# Shaping a nanobody against acylphosphatase

The starting design is a 113-residue nanobody (VHH) with no reliably predicted way of sitting on its target, an acylphosphatase from Gammaproteobacteria. All structures and outcomes here are computed rather than measured, so real binding may differ.

Target sequence: MFLTVLKSRKIVVSGKVQGVYYRASTREVARQLGLTGWVKNMSNGDVEAITCGESADLDALQKWMQTGPDGASVTALQASEVEMQAFSDFSIIR

Starting nanobody: QVQLQESGGGLVQPGGSLRLSCAASGTTSKLVDAGWYRQAPGKERELVASIILERNPKYAESVEGRFTISRDNVKNTLYLQMNSLKPEDTAMYYCRDDLRESWGQGTQVTVSS

The two are predicted to dock like this:
Amino acid sequence: MFLTVLKSRKIVVSGKVQGVYYRASTREVARQLGLTGWVKNMSNGDVEAITCGESADLDALQKWMQTGPDGASVTALQASEVEMQAFSDFSIIR
Amino acid sequence: QVQLQESGGGLVQPGGSLRLSCAASGTTSKLVDAGWYRQAPGKERELVASIILERNPKYAESVEGRFTISRDNVKNTLYLQMNSLKPEDTAMYYCRDDLRESWGQGTQVTVSS
Repeated sequence: MFLTVLKSRKIVVSGKVQGVYYRASTREVARQLGLTGWVKNMSNGDVEAITCGESADLDALQKWMQTGPDGASVTALQASEVEMQAFSDFSIIR
Repeated sequence: QVQLQESGGGLVQPGGSLRLSCAASGTTSKLVDAGWYRQAPGKERELVASIILERNPKYAESVEGRFTISRDNVKNTLYLQMNSLKPEDTAMYYCRDDLRESWGQGTQVTVSS
């Protein structure tokens, strides 16, 4: 039986990413991938997420976040592994 | 790791119909961004149709109006309904999880009079 290794990742996207249903769409995708964490709008116009799960699912979410929902236009994405953080769900934070 | 299993291929006459299925297993995660690709002998693999979640389907020009992609989130299964089949649709058809970049092993579709 292989052990499941959970990791936490910080992902920040820039571009036309606020006011375009980005956070709600990110939550929907993350939940379907079995990921936990949160997503929020930053004051500088970016969207930031901290998310926890298996590396393959984190990669999948990150790939989706490169494009986002139909109304979004992502110009940059920054990702880094962060200290492990555990969450009970995936939420939108103000 | 997600595992993809295609089914529903076969031999059909021109003008006929087939429904392909791609069952995803090996994880509790769902297919999110996924599609159907095909490869005819001696040709490169090409995108046939893709879908995000259960919406926003996209189609190759050659199949638009004849093929319909859909997804059943409860069964975690991707479908391709193929109507008005033509000999040029003959190919091995593959399911792909586009986010995880995983392929199924393919199912053969042969359209021949």

Residues are numbered sequentially along each chain, not by an antibody scheme. Each step alters the working design, meaning the best nanobody so far, and is compared with it.

## The binding loops: CDR1, CDR2 and CDR3

Q: What happens when the binder's CDR1 takes the change Ser29 to Asn?

A: The design ranks lower. Asn is a somewhat larger polar residue, but neither version settles on the target, so no contacts explain the difference.

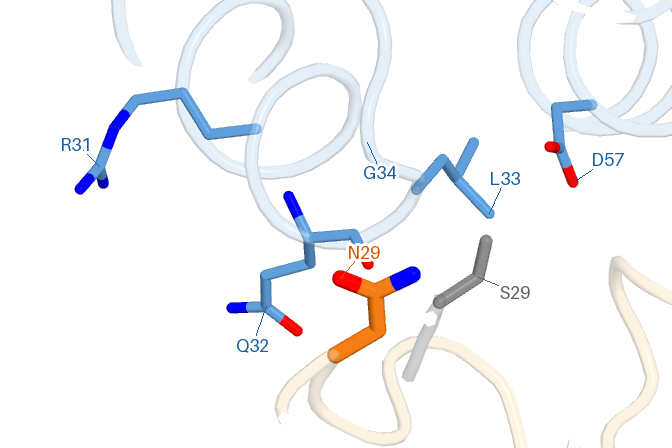
Ser29 to Asn, with the old side chain gray, the new one orange, and target residues including Gln32, Leu33 and Asp57 blue. The close-ups each come from a single predicted structure, whose polar contacts are dashed; the text follows the consensus of the predictions, so the two can differ.

Q: What about Lys30 to Arg in CDR1 together with Leu53 to Arg in CDR2?

A: The pair comes out behind in the prediction. One change preserves a positive charge and the other puts a charge in place of a hydrophobic group. The placement remains uncertain, and their effects cannot be separated.

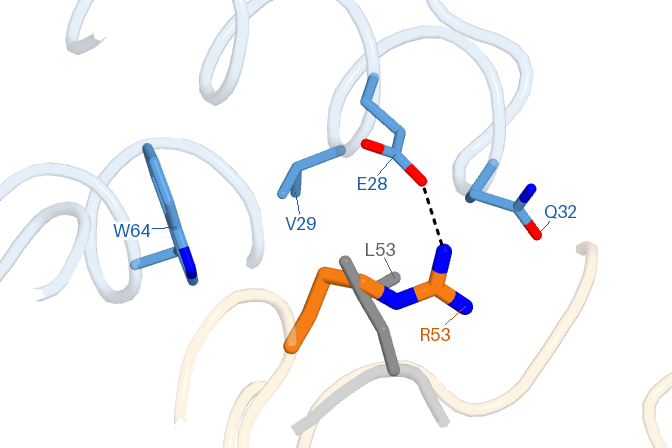
Leu53 to Arg, with target Glu28, Val29, Gln32 and Trp64.

Q: How does Arg100 to Leu in CDR3 fare?

A: Predicted affinity is lower. The loop trades a positive charge for a hydrophobic side chain, but without a dependable complex the loss cannot be traced to a contact.

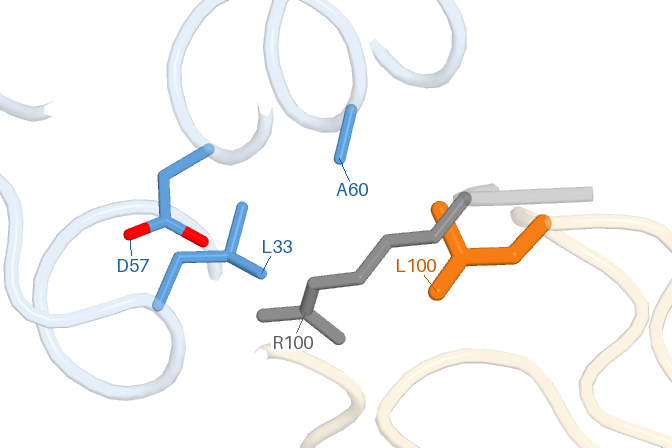
Arg100 to Leu, with target Leu33, Asp57 and Ala60.

Q: And next door, Glu101 to Arg?

A: This charge reversal is predicted to bind more weakly. The nanobody's position is still unresolved, leaving the cause open.

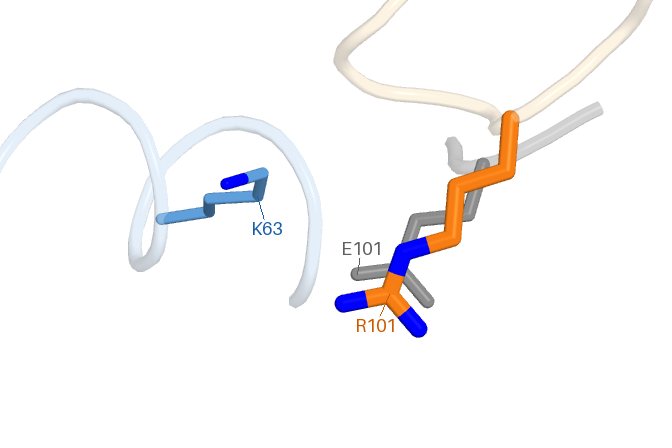
Glu101 to Arg, with target Lys63.

Q: Back in CDR1, what does Ser29 to Ile do?

A: The design ranks about the same. A branched hydrophobic residue defines the placement no better than serine does, and the starting sequence remains the working design.

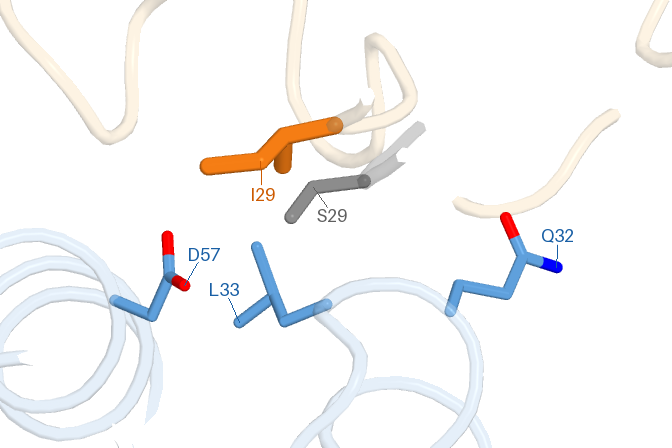
Ser29 to Ile, with target Gln32, Leu33 and Asp57.

## CDR2 and its neighbour CDR1

Q: What follows from Arg55 to His in CDR2?

A: Predicted affinity is essentially unchanged, and the change is not kept. A defined arrangement does appear, with His55 hydrogen bonding to the backbone of target Gly68 and to target Asp70, which it also rests against. Plausible contacts alone do not guarantee a higher rank.

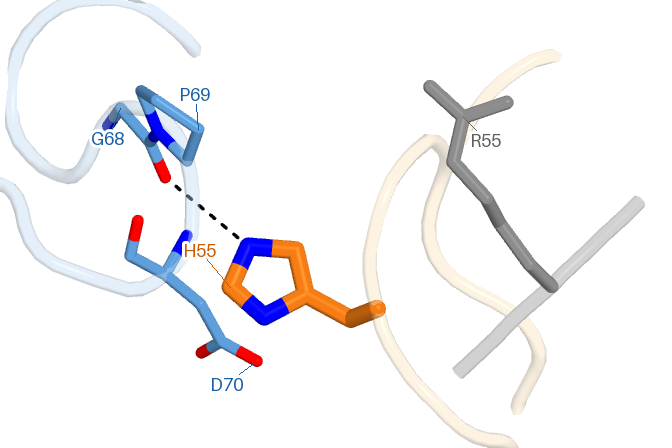
Arg55 to His, with the old binder laid onto the new pose beside target Gly68, Pro69 and Asp70.

Q: How about the adjacent change, Glu54 to Arg?

A: This version is predicted to bind more tightly and becomes the working design. The previously unplaced nanobody now has a defined position, where Arg54 lies against target Ser25 and hydrogen bonds to it. Target Glu28 is nearby, so removing a negative charge may also relieve repulsion.

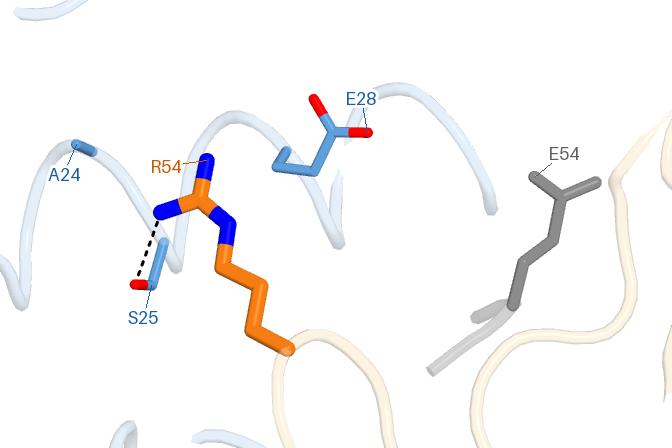
Glu54 to Arg, with the old binder laid onto the new pose beside target Ala24, Ser25 and Glu28.

Q: With Arg54 in place, what does Leu31 to Pro in CDR1 do?

A: The modelled interaction gets weaker, so Leu31 stays. Either residue only grazes target Gln32, so the contacts do not explain it. Proline's restricted backbone may suit the loop poorly.

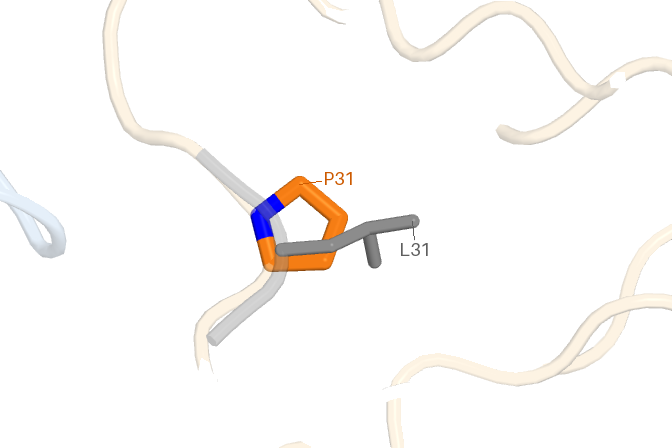
Leu31 to Pro, with no target residue close enough to be drawn.

Q: Where does Arg54 to His leave the design?

A: About level in the prediction, so Arg54 stays. His54 still touches target Ser25 but hydrogen bonds to target Glu28 instead, while binder Arg55 gains a hydrogen bond to the backbone of target Pro69. Position 54 seems to suit a hydrogen bond donor without negative charge, and it need not be arginine.

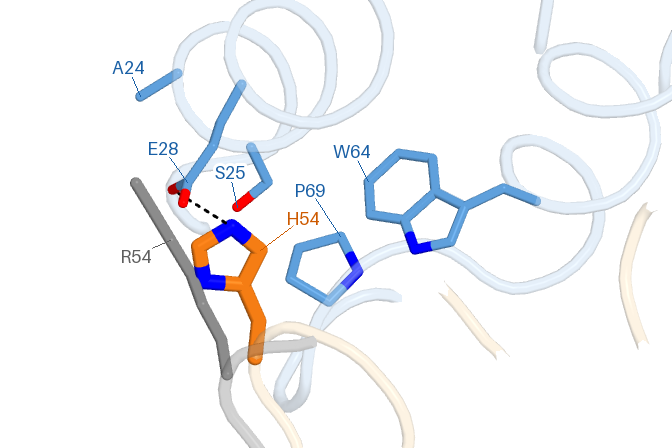
Arg54 to His, with target residues including Ser25, Glu28 and Pro69.

## CDR3 and CDR1 along the target's helices

Q: What is the effect of Arg100 to Gly in CDR3?

A: The design ranks lower. Arg100 forms a salt bridge with target Asp57, whereas glycine makes no lasting contact. The nanobody shifts, gaining contacts through Leu53 and Arg54 but losing others, including the salt bridge from its Arg55 to target Asp70. Since leucine also falls behind here, the positive charge probably matters.

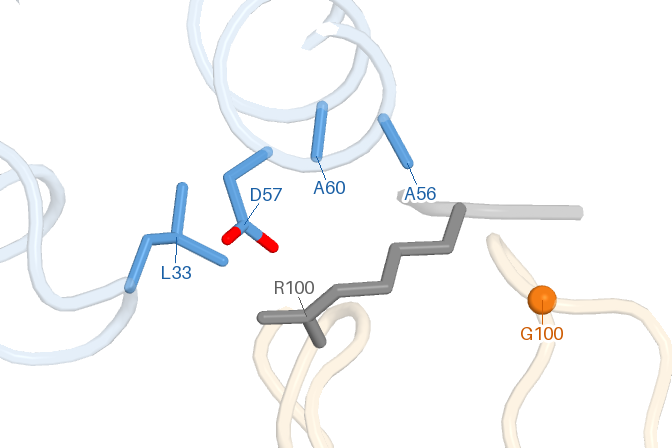
Arg100 to Gly, with target Leu33, Ala56, Asp57 and Ala60.

Q: How does Ser29 to Glu in CDR1 compare?

A: Predicted affinity is far lower. Ser29 sits against target Leu33, but with glutamate the nanobody no longer finds a reliable position. A longer, negative side chain may be repelled by target Asp57, although the earlier loss with neutral Asn suggests that charge is not everything.

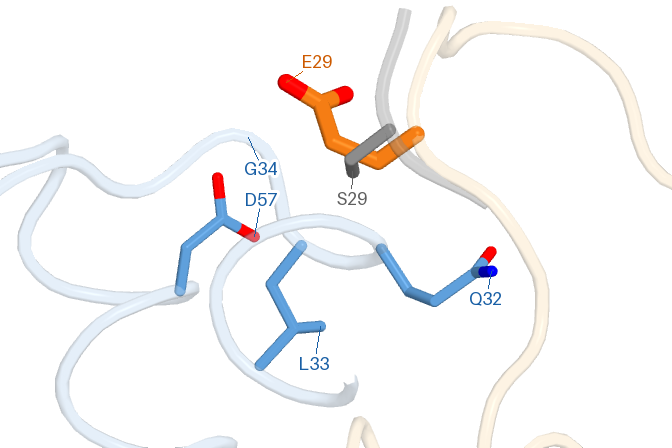
Ser29 to Glu, with target Gln32, Leu33, Gly34 and Asp57.

Q: What comes of Leu99 to Ala in CDR3?

A: It comes out far ahead in the prediction, and Ala99 joins Arg54 in the working design. Leucine contacts target Ala60, Lys63 and Trp64, while alanine reaches only Ala60. Target Lys63 now forms a salt bridge with binder Asp33 instead of binder Glu101, and is no longer close to the like charge of binder Arg96.

Elsewhere, binder Ser29 gains a hydrogen bond to the backbone of target Leu33, and binder Leu53 meets target Gln32. The smaller side chain plausibly lets the surrounding surfaces fit together better.

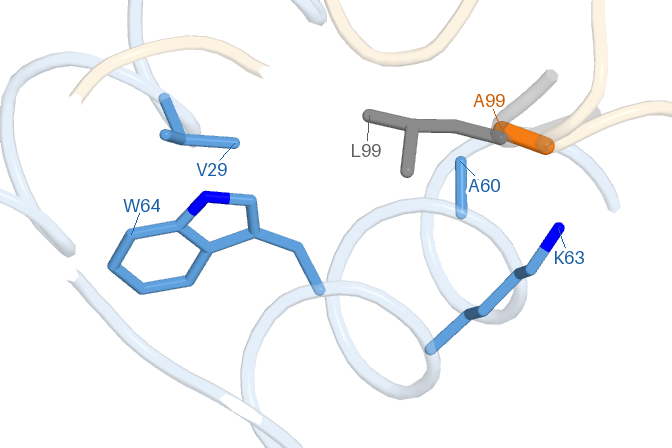
Leu99 to Ala, with target Val29, Ala60, Lys63 and Trp64.

Q: What happens with Lys30 to Gly in CDR1?

A: The modelled interaction gets much weaker, so Lys30 stays. Lysine leans on target Gln32, and their backbones share a hydrogen bond. Glycine only brushes target Gln32 and Leu33, and binder Ser29 loses its hold on target Leu33 and Asp57. New contacts from binder Val32 and Arg54 do not compensate. Glycine's flexibility may loosen this stretch of the loop.

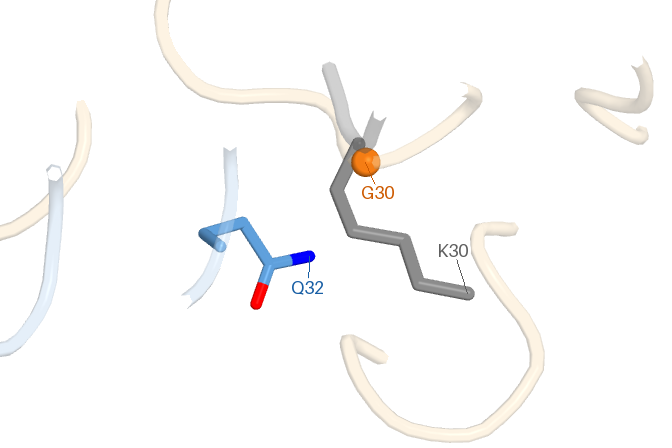
Lys30 to Gly, with target Gln32.

## CDR2 around target Trp64 and the loop beyond it

Q: How do Leu53 to Asn and Arg55 to Leu fare together?

A: The pair ranks far lower. In the working design, Leu53 nestles against target Glu28, Val29 and Gln32, and its backbone hydrogen bonds to target Trp64. Binder Arg55 lies along target Thr67, Pro69 and Asp70 and hydrogen bonds to the backbone of target Gly68. With both replaced, the placement becomes uncertain, and either change could be responsible.

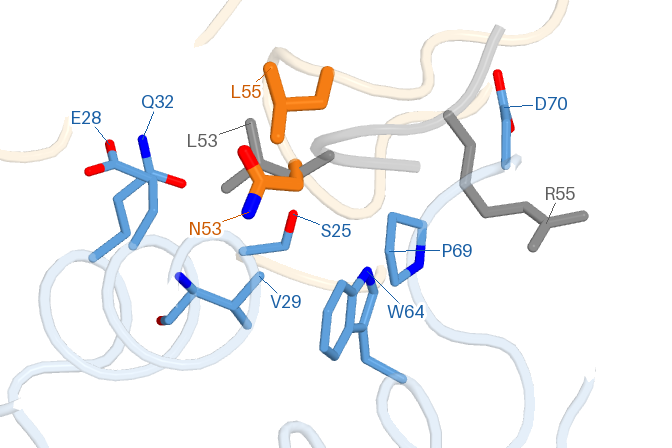
Leu53 to Asn and Arg55 to Leu, with target residues including Val29, Gln32, Trp64 and Asp70.

Q: What does Leu53 to Asp do alone?

A: It is predicted to bind much more weakly. Asp53 still touches target Val29 and hydrogen bonds to target Gln32, but the backbone bond to target Trp64 disappears, as do the bonds from binder Asn56 to target Asp70. A negative charge probably fits poorly between the target's hydrophobic Val29 and acidic Glu28.

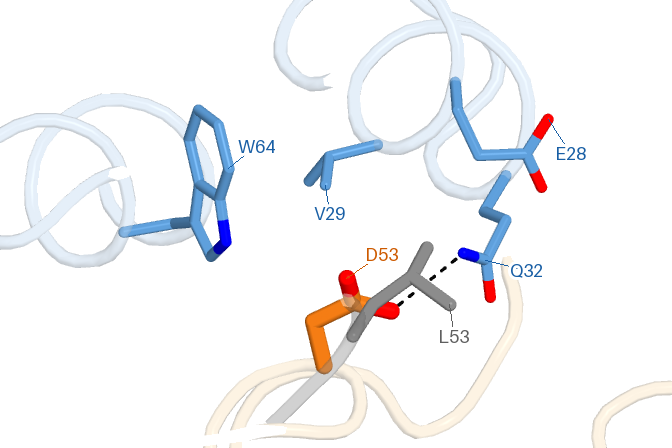
Leu53 to Asp, with target Glu28, Val29, Gln32 and Trp64.

Q: And Arg55 to Tyr?

A: This comes out far behind in the prediction. Tyr55 leaves the target loop that arginine follows, instead hydrogen bonding to target Glu28 and resting against target Val29 and Trp64. The nanobody moves and, despite some new contacts, loses the backbone bonds from its Lys30 to target Gln32 and its Leu53 to target Trp64. The ring appears to favor a position that suits the wider interface poorly.

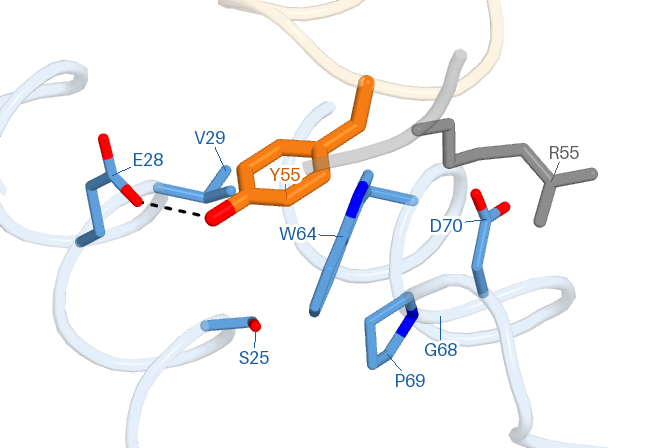
Arg55 to Tyr, with target residues including Glu28, Val29, Trp64 and Asp70.

Q: How do Leu53 to Val and Asn56 to Lys fare together?

A: Predicted affinity is higher, and both enter the working design. Val53 gives up contact with target Gln32 but still touches target Glu28 and Val29 and keeps the backbone bond to target Trp64. Lys56 retains the backbone hydrogen bond to target Asp70, though asparagine's side-chain bond is lost. Binder Asn73, in the framework, gains a hydrogen bond to target Gln32.

Valine may make room for that bond, and lysine may complement the negative charge of target Asp70, but neither change is tested alone.

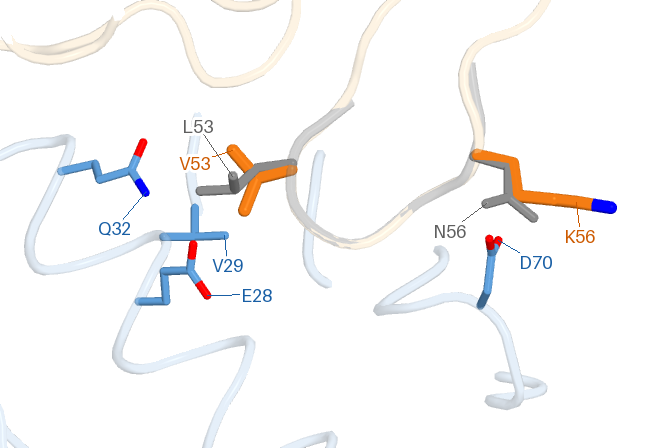
Leu53 to Val and Asn56 to Lys, with target Glu28, Val29, Gln32 and Asp70.

## The whole interface

The best design overall combines Leu53 to Val, Glu54 to Arg, Asn56 to Lys and Leu99 to Ala. It ranks far higher than the start and has a confidently predicted interface.

Final nanobody: QVQLQESGGGLVQPGGSLRLSCAASGTTSKLVDAGWYRQAPGKERELVASIIVRRKPKYAESVEGRFTISRDNVKNTLYLQMNSLKPEDTAMYYCRDDARESWGQGTQVTVSS

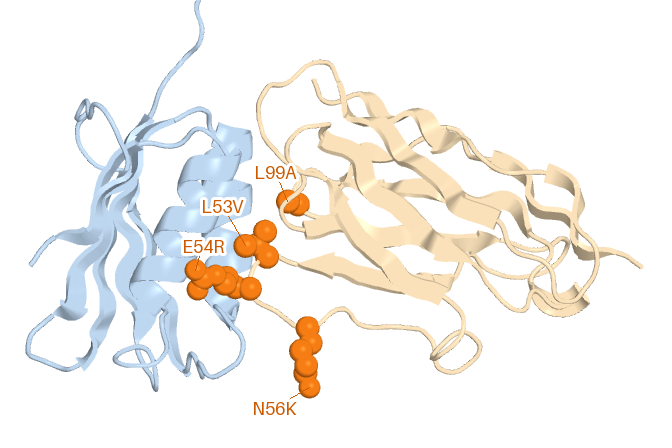
The final complex, with the target pale blue, the binder pale orange and the side chains that differ from the start as orange spheres.

In CDR2, the predictions favor a hydrophobic Val or Leu at binder position 53 against target Val29, and Arg or His at 54 near target Ser25 and Glu28. Binder Arg55 follows the target loop from Gly68 to Asp70, where the backbone of binder Lys56 also bonds.

In CDR3, they favor a small side chain at 99 against target Ala60, which appears to let binder Asp33 pair with target Lys63, and arginine at 100 opposite target Asp57. In CDR1, they favor keeping Ser29 against target Leu33 and Asp57, and Lys30 bonded through its backbone to target Gln32, which the binder's Arg71 and Asn73 also reach.

The predictions disfavor acidic residues at binder positions 29, 53 and 54, tyrosine at 55, glycine at 30, proline at 31, arginine at 101 and loss of the positive charge at 100.